Our target was an E3 ubiquitin-protein ligase from Heteroconchia, possibly just one domain of it, and our binder was a minibinder of 63 residues.

Target sequence: MVEPVICNPKKLKCGHIFCGECIDQSLRFKQWCPACGLVCGKITGDQPPGKMTVKQTQGFCTGYERDAKISITYEIFEGRQSECHPCPGKLYKGIMKTAYLPDNEQGRNICRMLRVAFERKLVFTIGSYRTTGQEGLITWNAIYHKTDNRPYTKFGYPDPTYLDSVTDELKRKGITLDDINPSDKLEGIITSD

Starting design: QKSPEEELMDMLFDLDSMHFDARGNYRPPRGSSRPVSRAEREREFRRDLREVMREYRRMVRAQ

Here is the predicted structure of the unmutated complex.
Amino acid sequence: MVEPVICNPKKLKCGHIFCGECIDQSLRFKQWCPACGLVCGKITGDQPPGKMTVKQTQGFCTGYERDAKISITYEIFEGRQSECHPCPGKLYKGIMKTAYLPDNEQGRNICRMLRVAFERKLVFTIGSYRTTGQEGLITWNAIYHKTDNRPYTKFGYPDPTYLDSVTDELKRKGITLDDINPSDKLEGIITSD
Amino acid sequence: QKSPEEELMDMLFDLDSMHFDARGNYRPPRGSSRPVSRAEREREFRRDLREVMREYRRMVRAQ
């Protein structure tokens, strides 16, 4: 650290550049950019075991009438909370949810990023519902999904800001286009244990 | 085929994720570049909850 021009600069996903040793030490403390706060490392969550199924299905998302529709079905198996959850040993019920994306370039890339999020256990968590007061339930983990297939609905399409917004939410979980291969097969089933 | 009660639980699941994080704190507004007060976020939540409850009651009446 004698020379101010340290020969190991590192560039983070946000584009900011730091001395490699300094940023490595900072990232051991907190995996985010010191200049802007963007998550910089691979993080994983506490999502319970489940399955994610991606299919192209008939129809379209309202507002994307020229695109086909991607349907993503999540199944999270019932089980008992583990040590990484709020109440280890307590039961939780499984869920099944289907979400929709337009089958265009942005939608396909979001779908691939959601697959990465699912593999990293970041799509769901165990928390509580503020609306009902119920605890120990599976909830979305800060990545908003459009689950309503009906046109012009509260939780469905059209929503012209949604694709950009969910992209930003994935970026806050450390997932960007750098984490996917656009040539990967879109449809399929993956599991997460 | 879902009952009105099952549809309500689905809507509440999505309502919660739209407005709250896993710790129960209000999320930042989606797609907004301006800050909003807690009071404004609470008004938005209550408005959306009223809409969900209206939709649920409509489903029950249609039974």

Every structure and effect you will hear about was computed, by comparing predicted interfaces, and none was measured.

The binder began as two helices joined by a long loop. Along the first helix, Phe13 and Ser17 lay against the target's Trp140, while Met11, Leu15 and Met18 gathered around the target's Phe155. Between these groups, the binder's Asp14 hydrogen-bonded to Trp140 and Thr147. The binder's loop reached Arg130, Ala142, Tyr144 and Glu169 on the target, and its second helix formed salt bridges with Arg150 and Lys154.

Each step changed one binder residue in the current lead, the best design up to that point.

## Step 1: Leu15

Put simply, glutamine in place of Leu15 was predicted to make this binder stick less tightly. From the first helix, leucine had rested against the target's Phe155. The variant could not be placed reliably, so we can only infer that a polar amide suited that aromatic surface less well.

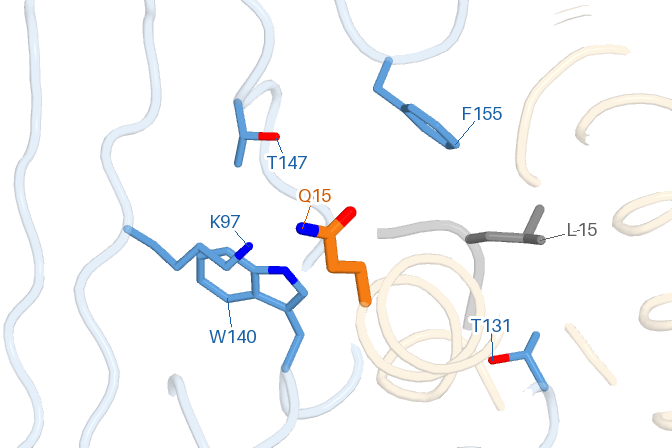
Glutamine in place of Leu15, laid onto the starting pose near the target's Trp140 and Phe155, with the old side chain gray, the new one orange and target residues blue. Dashes in these pictures mark polar contacts in a single prediction; the text goes by what most predictions agree on, which may be fewer bonds.

## Step 2: Ser17

With isoleucine in place of Ser17, predicted binding was weaker than for the current lead. This small first-helix residue had sat against the target's Trp140. No trustworthy pose emerged for the variant, but a bulky, branched side chain may have been too much for the space.

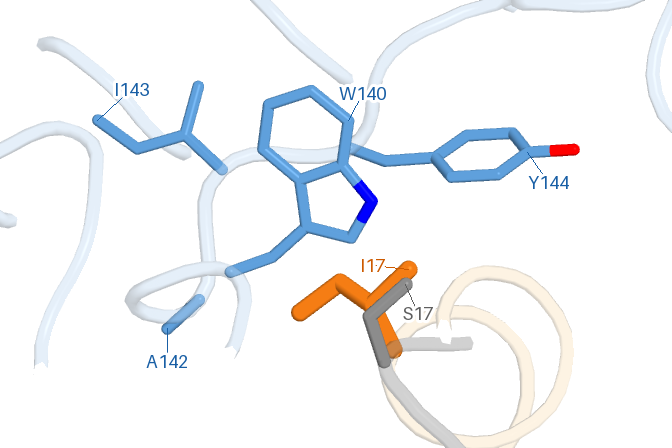
Isoleucine in place of Ser17, with the target's Trp140, Ala142, Ile143 and Tyr144.

## Step 3: Asp10

Relative to the current lead, alanine in place of Asp10 probably bound about the same, by prediction, and was not kept. The first helix lost this salt bridge to the target's Lys97, which alanine only grazed. However, the binder's Asp14 picked up a bridge to the same lysine, perhaps compensating.

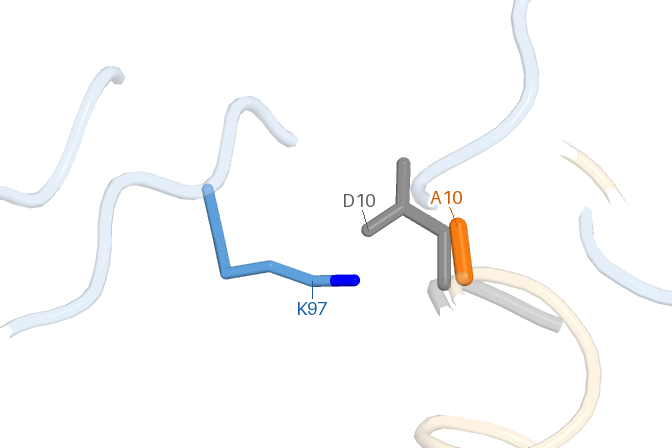
Alanine in place of Asp10, with the target's Lys97.

## Step 4: Val52

Phenylalanine in place of Val52 was predicted to leave the binder sticking much as before. Both side chains reached from the second helix to the target's Phe155. Elsewhere, the binder's Phe13 met the target's Phe124 and its Asp14 paired with Lys97, without evident benefit, so valine stayed.

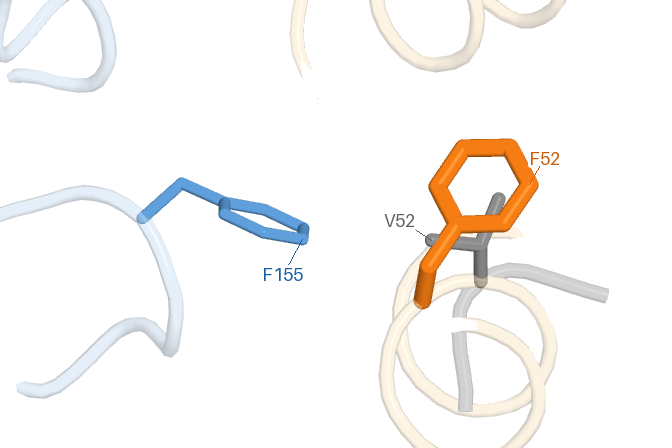
Phenylalanine in place of Val52, with the target's Phe155.

## Step 5: Asp48

With glycine in place of Asp48, computed binding was about level with the current lead, which we retained. Aspartate, on the second helix, had leaned on the target's Lys154 and formed a salt bridge with it; glycine hardly reached it. That charge pair apparently contributed little, as is common where water competes.

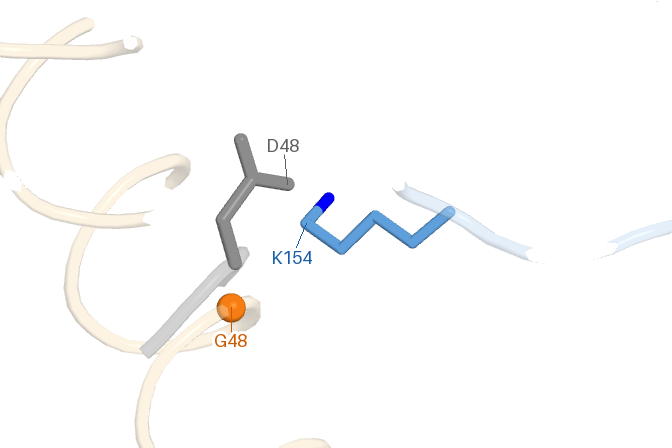
Glycine in place of Asp48, with the target's Lys154.

## Step 6: Asp10

Relative to the current lead, valine in place of Asp10 was expected to bind worse, and its position on the target was uncertain. Losing aspartate's bridge to the target's Lys97 seems an insufficient reason, since alanine had been tolerated. Valine branches close to the backbone and favors helices less than alanine does, which may be the difference.

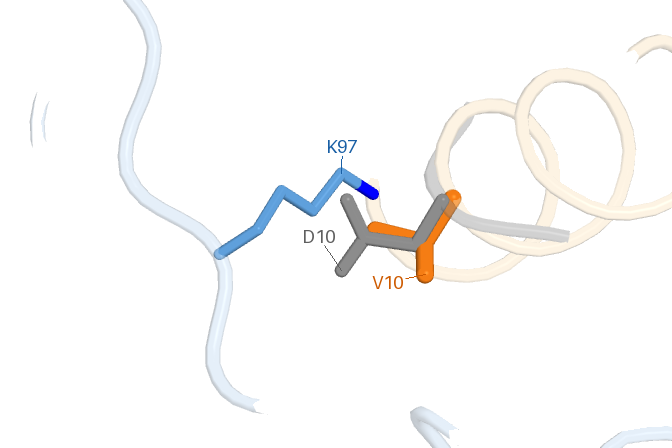
Valine in place of Asp10, with the target's Lys97.

## Step 7: Arg27

Alanine in place of Arg27 left the binder's predicted grip essentially unchanged, and was not adopted. The loop arginine had touched the target's Ala142, whereas alanine found no lasting partner. The binder's Leu15 and Asp16 gained contacts with Thr131 and Arg130 respectively, while its Glu55 lost the bridge to Arg150, so the shifts may have balanced.

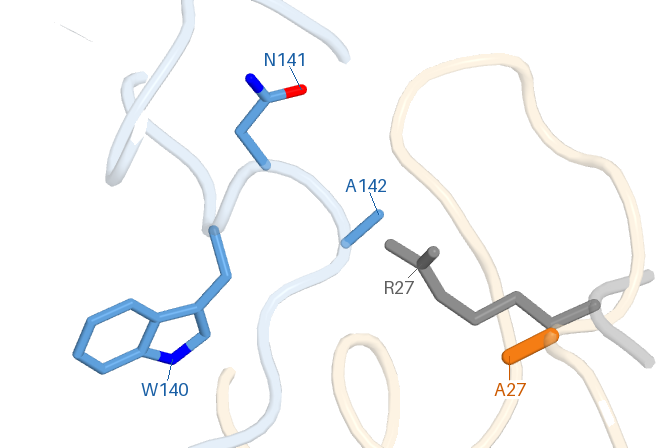
Alanine in place of Arg27, with the target's Trp140, Asn141 and Ala142.

## Step 8: Met59

With threonine in place of Met59, modelled binding was similar to that of the current lead, so methionine remained. Near the end of the second helix, it had only brushed the target's Arg150, and threonine made no consistent contact. The binder's Asp16 also stopped resting on the target's Thr131, at no apparent cost.

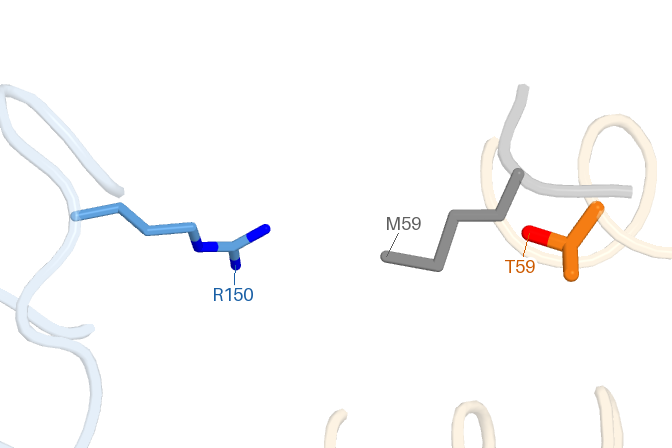
Threonine in place of Met59, with the target's Arg150.

## Step 9: Asp14

Compared with the current lead, tyrosine in place of Asp14 probably bound worse, according to the prediction. Aspartate had hydrogen-bonded to the target's Trp140 and Thr147 while lying against Phe155. The variant had no dependable pose, but a large ring seems unlikely to reproduce those short polar links.

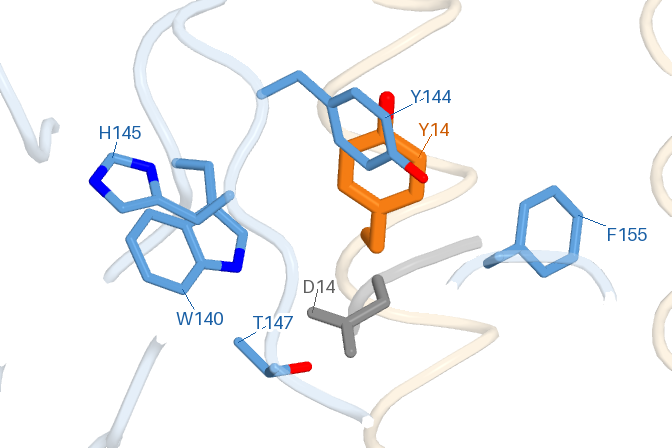
Tyrosine in place of Asp14, with the target's Trp140, Tyr144, Thr147 and Phe155.

## Step 10: Ala22

In short, glutamine in place of Ala22 was predicted to make the binder stick just about as before, and was left behind. This loop alanine had skimmed the target's Thr125 and Gly127, and glutamine skimmed only Thr125. The extra length and the amide evidently found nothing useful to hold.

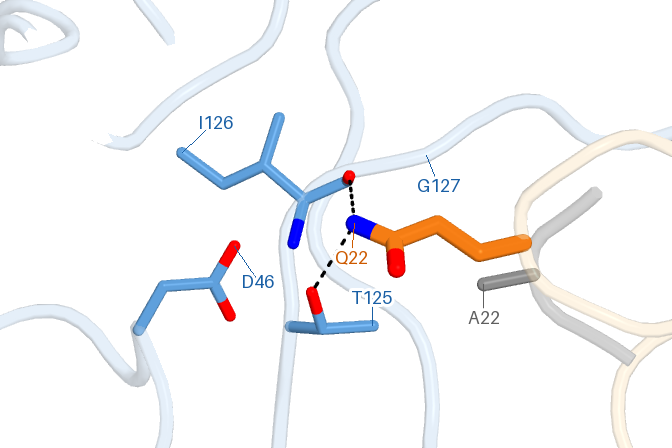
Glutamine in place of Ala22, with the target's Thr125, Ile126 and Gly127.

## Step 11: Asp14

With phenylalanine in place of Asp14, binding was predicted to be weaker than for the current lead. As with tyrosine, the placement was unreliable. Phenylalanine's side chain cannot make aspartate's hydrogen bonds to the target's Trp140 and Thr147, and the two results suggested that aromatic bulk was a poor substitute.

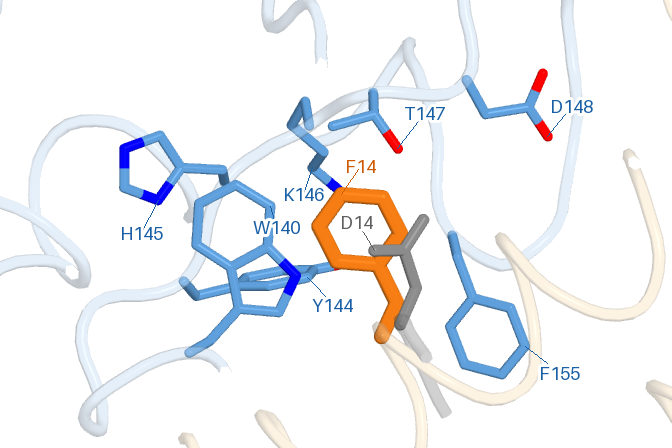
Phenylalanine in place of Asp14, with the target's Trp140, Tyr144, Thr147 and Phe155.

## Step 12: Met11

Relative to the current lead, arginine in place of Met11 was predicted to bind far better, and this design took over. Methionine had simply rested on the target's Phe155. Arginine kept that contact, hydrogen-bonded to Thr147 and formed a salt bridge with Asp148, despite the like charge of the target's Arg150 nearby.

The binder's Glu7 also paired with Arg150, though close to the acidic Asp148, while its Val52 left Phe155. Arginine plausibly suited this spot because its long stem could cover the ring while its charged tip reached polar partners.

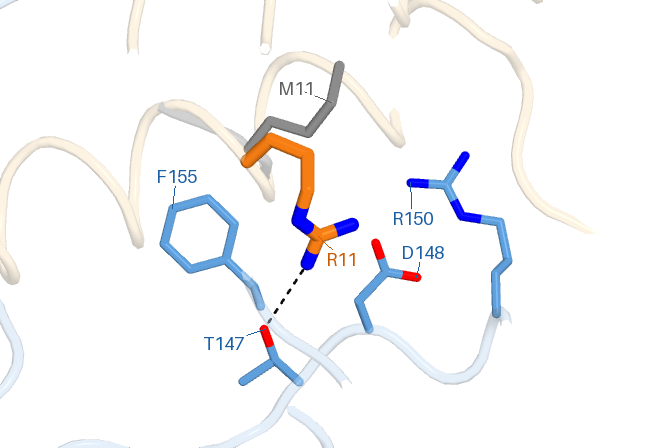
Arginine in place of Met11, with the target's Thr147, Asp148, Arg150 and Phe155.

## Step 13: Asp16

Put simply, methionine in place of Asp16 was predicted to make the binder stick far more tightly, and it joined Arg11 in the current lead. Aspartate, on the first helix, had touched the target's Tyr129 and Thr131 and hydrogen-bonded to the backbone of Arg130 and Thr131. Methionine held no stable contact, and the binder's Phe13, Phe20 and Phe45 also let go of that loop.

Across the interface, the binder's Arg11 gained a hydrogen bond to the Thr147 backbone, its Glu51 met Lys154, and its Glu55 met Thr153. Methionine's own contacts cannot explain the gain. Perhaps releasing one target loop let the binder settle better elsewhere, or methionine steadied the helix.

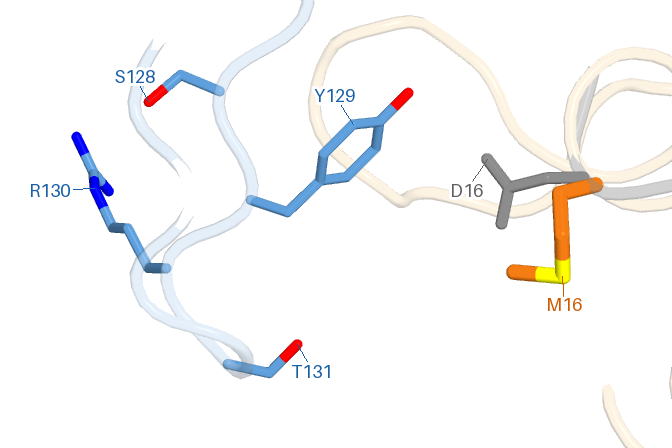
Methionine in place of Asp16, with the target's Ser128, Tyr129, Arg130 and Thr131.

## Step 14: Arg30

With tyrosine in place of Arg30, computed binding fell below that of the current lead. The loop arginine had lain against the target's Tyr144 and formed a salt bridge with Glu169. Tyrosine kept Tyr144 and added Ser165, but could not replace the charge pair, a likely cost. The binder's Arg11 also lost its hold on Phe155 and the Thr147 backbone.

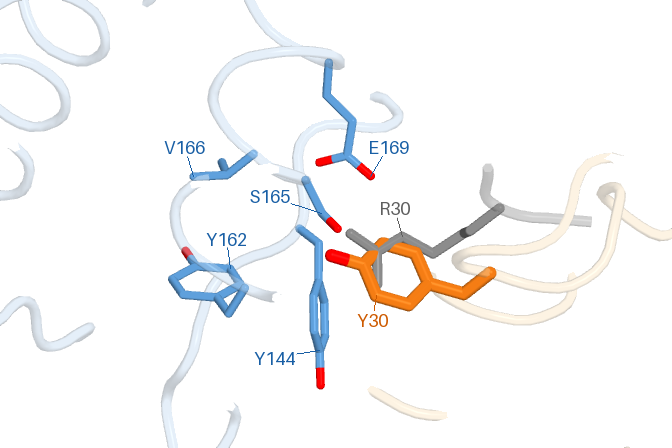
Tyrosine in place of Arg30, with the target's Tyr144, Ser165 and Glu169.

## Step 15: Arg27

Against the current lead, phenylalanine in place of Arg27 was expected to bind far worse. By now this arginine hydrogen-bonded to the backbone of the target's Trp140, besides touching Ala142; phenylalanine kept only the latter contact. Alanine had been tolerated in the starting design, which lacked that bond, so either the bond had become important or the ring fitted poorly.

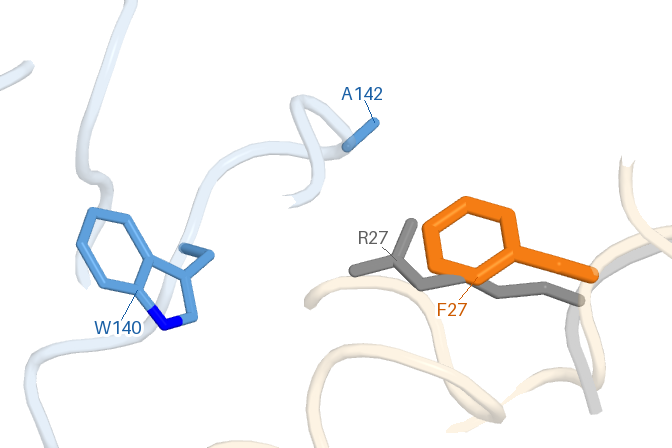
Phenylalanine in place of Arg27, with the target's Trp140 and Ala142.

## Step 16: Met18

Phenylalanine in place of Met18 made the binder stick less tightly in the prediction. Both side chains reached from the first helix to the target's Tyr144, Lys154 and Phe155. Yet the binder's Arg11, Glu51 and Glu55 lost contact with Phe155, Lys154 and Thr153 respectively. A rigid ring may have nudged the surfaces apart where flexible methionine could adapt.

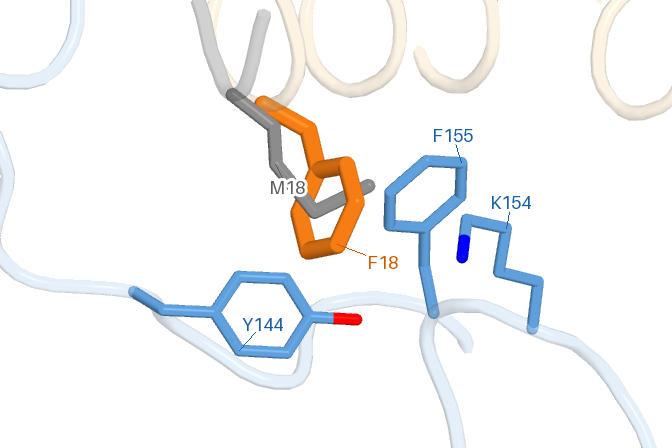
Phenylalanine in place of Met18, with the target's Tyr144, Lys154 and Phe155.

## Step 17: Asp14

With leucine in place of Asp14, predicted binding was far weaker than for the current lead. Leucine lay against the target's Tyr144 and Phe155, but the hydrogen bonds to Trp140 and Thr147 were gone, as were those from the binder's Arg11 to Thr147. Since leucine is nearer aspartate's size than either ring was, lost polar bonding seems the common thread at this position.

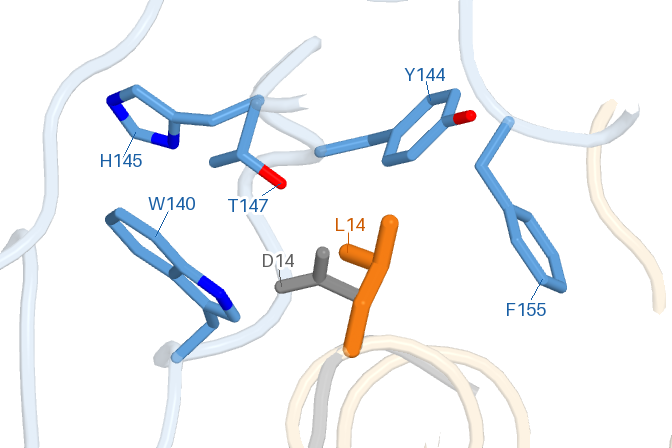
Leucine in place of Asp14, with the target's Trp140, Tyr144, Thr147 and Phe155.

## Step 18: Arg11

Relative to the current lead, glutamate in place of Arg11 probably bound worse, by prediction. It still touched the target's Phe155 and formed a salt bridge with Arg150, but it gave up the hydrogen bonds to Thr147 and faced Asp148 with a like charge. Pairing with Thr147 and Asp148 appeared to be worth more here than pairing with Arg150.

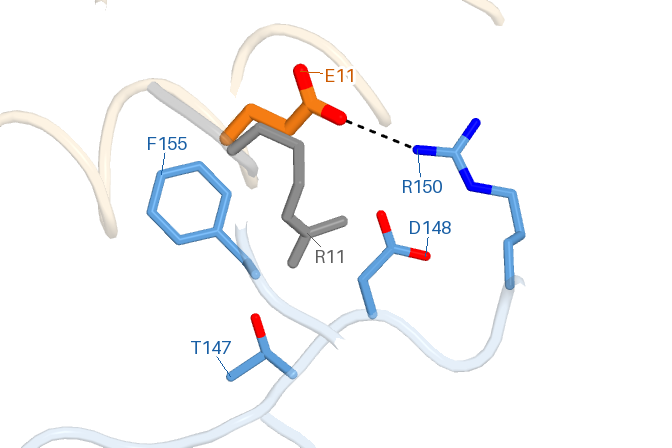
Glutamate in place of Arg11, with the target's Thr147, Asp148, Arg150 and Phe155.

## What the target wanted

The best design overall carried arginine in place of Met11 and methionine in place of Asp16. It was predicted to bind far better than the start, with a confidently modelled interface.

Final design: QKSPEEELMDRLFDLMSMHFDARGNYRPPRGSSRPVSRAEREREFRRDLREVMREYRRMVRAQ

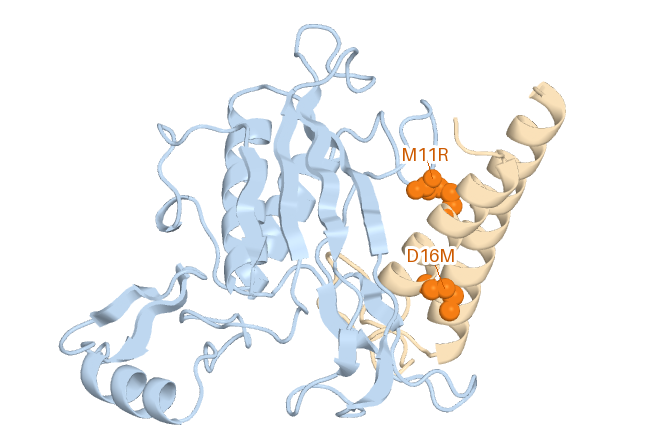
The final complex, with the target pale blue, the binder pale orange and the side chains that differ from the start as orange spheres.

The predictions favored a first helix spanning the target's Trp140 and Phe155, with a polar center: the binder's Asp14 bonding to Trp140 and Thr147, and its Arg11 engaging Thr147 and Asp148. Around these, they favored hydrophobic leucine at binder position 15, flexible methionine at 18 and small serine at 17. The binder's Phe13 also lay on Trp140, but was never varied. At position 16, methionine was preferred to aspartate, even without a steady contact.

In the binder's loop, the predictions favored arginines over aromatic rings at 27 and 30, reaching the target's Trp140 backbone and Glu169. Positions 22, 48, 52 and 59 each tolerated the one change tried in the starting design. What they advised against was a hydrophobic or aromatic residue at 14, an acid at 11, glutamine at 15, a ring at 18, and valine at 10 or isoleucine at 17, both branched close to the backbone.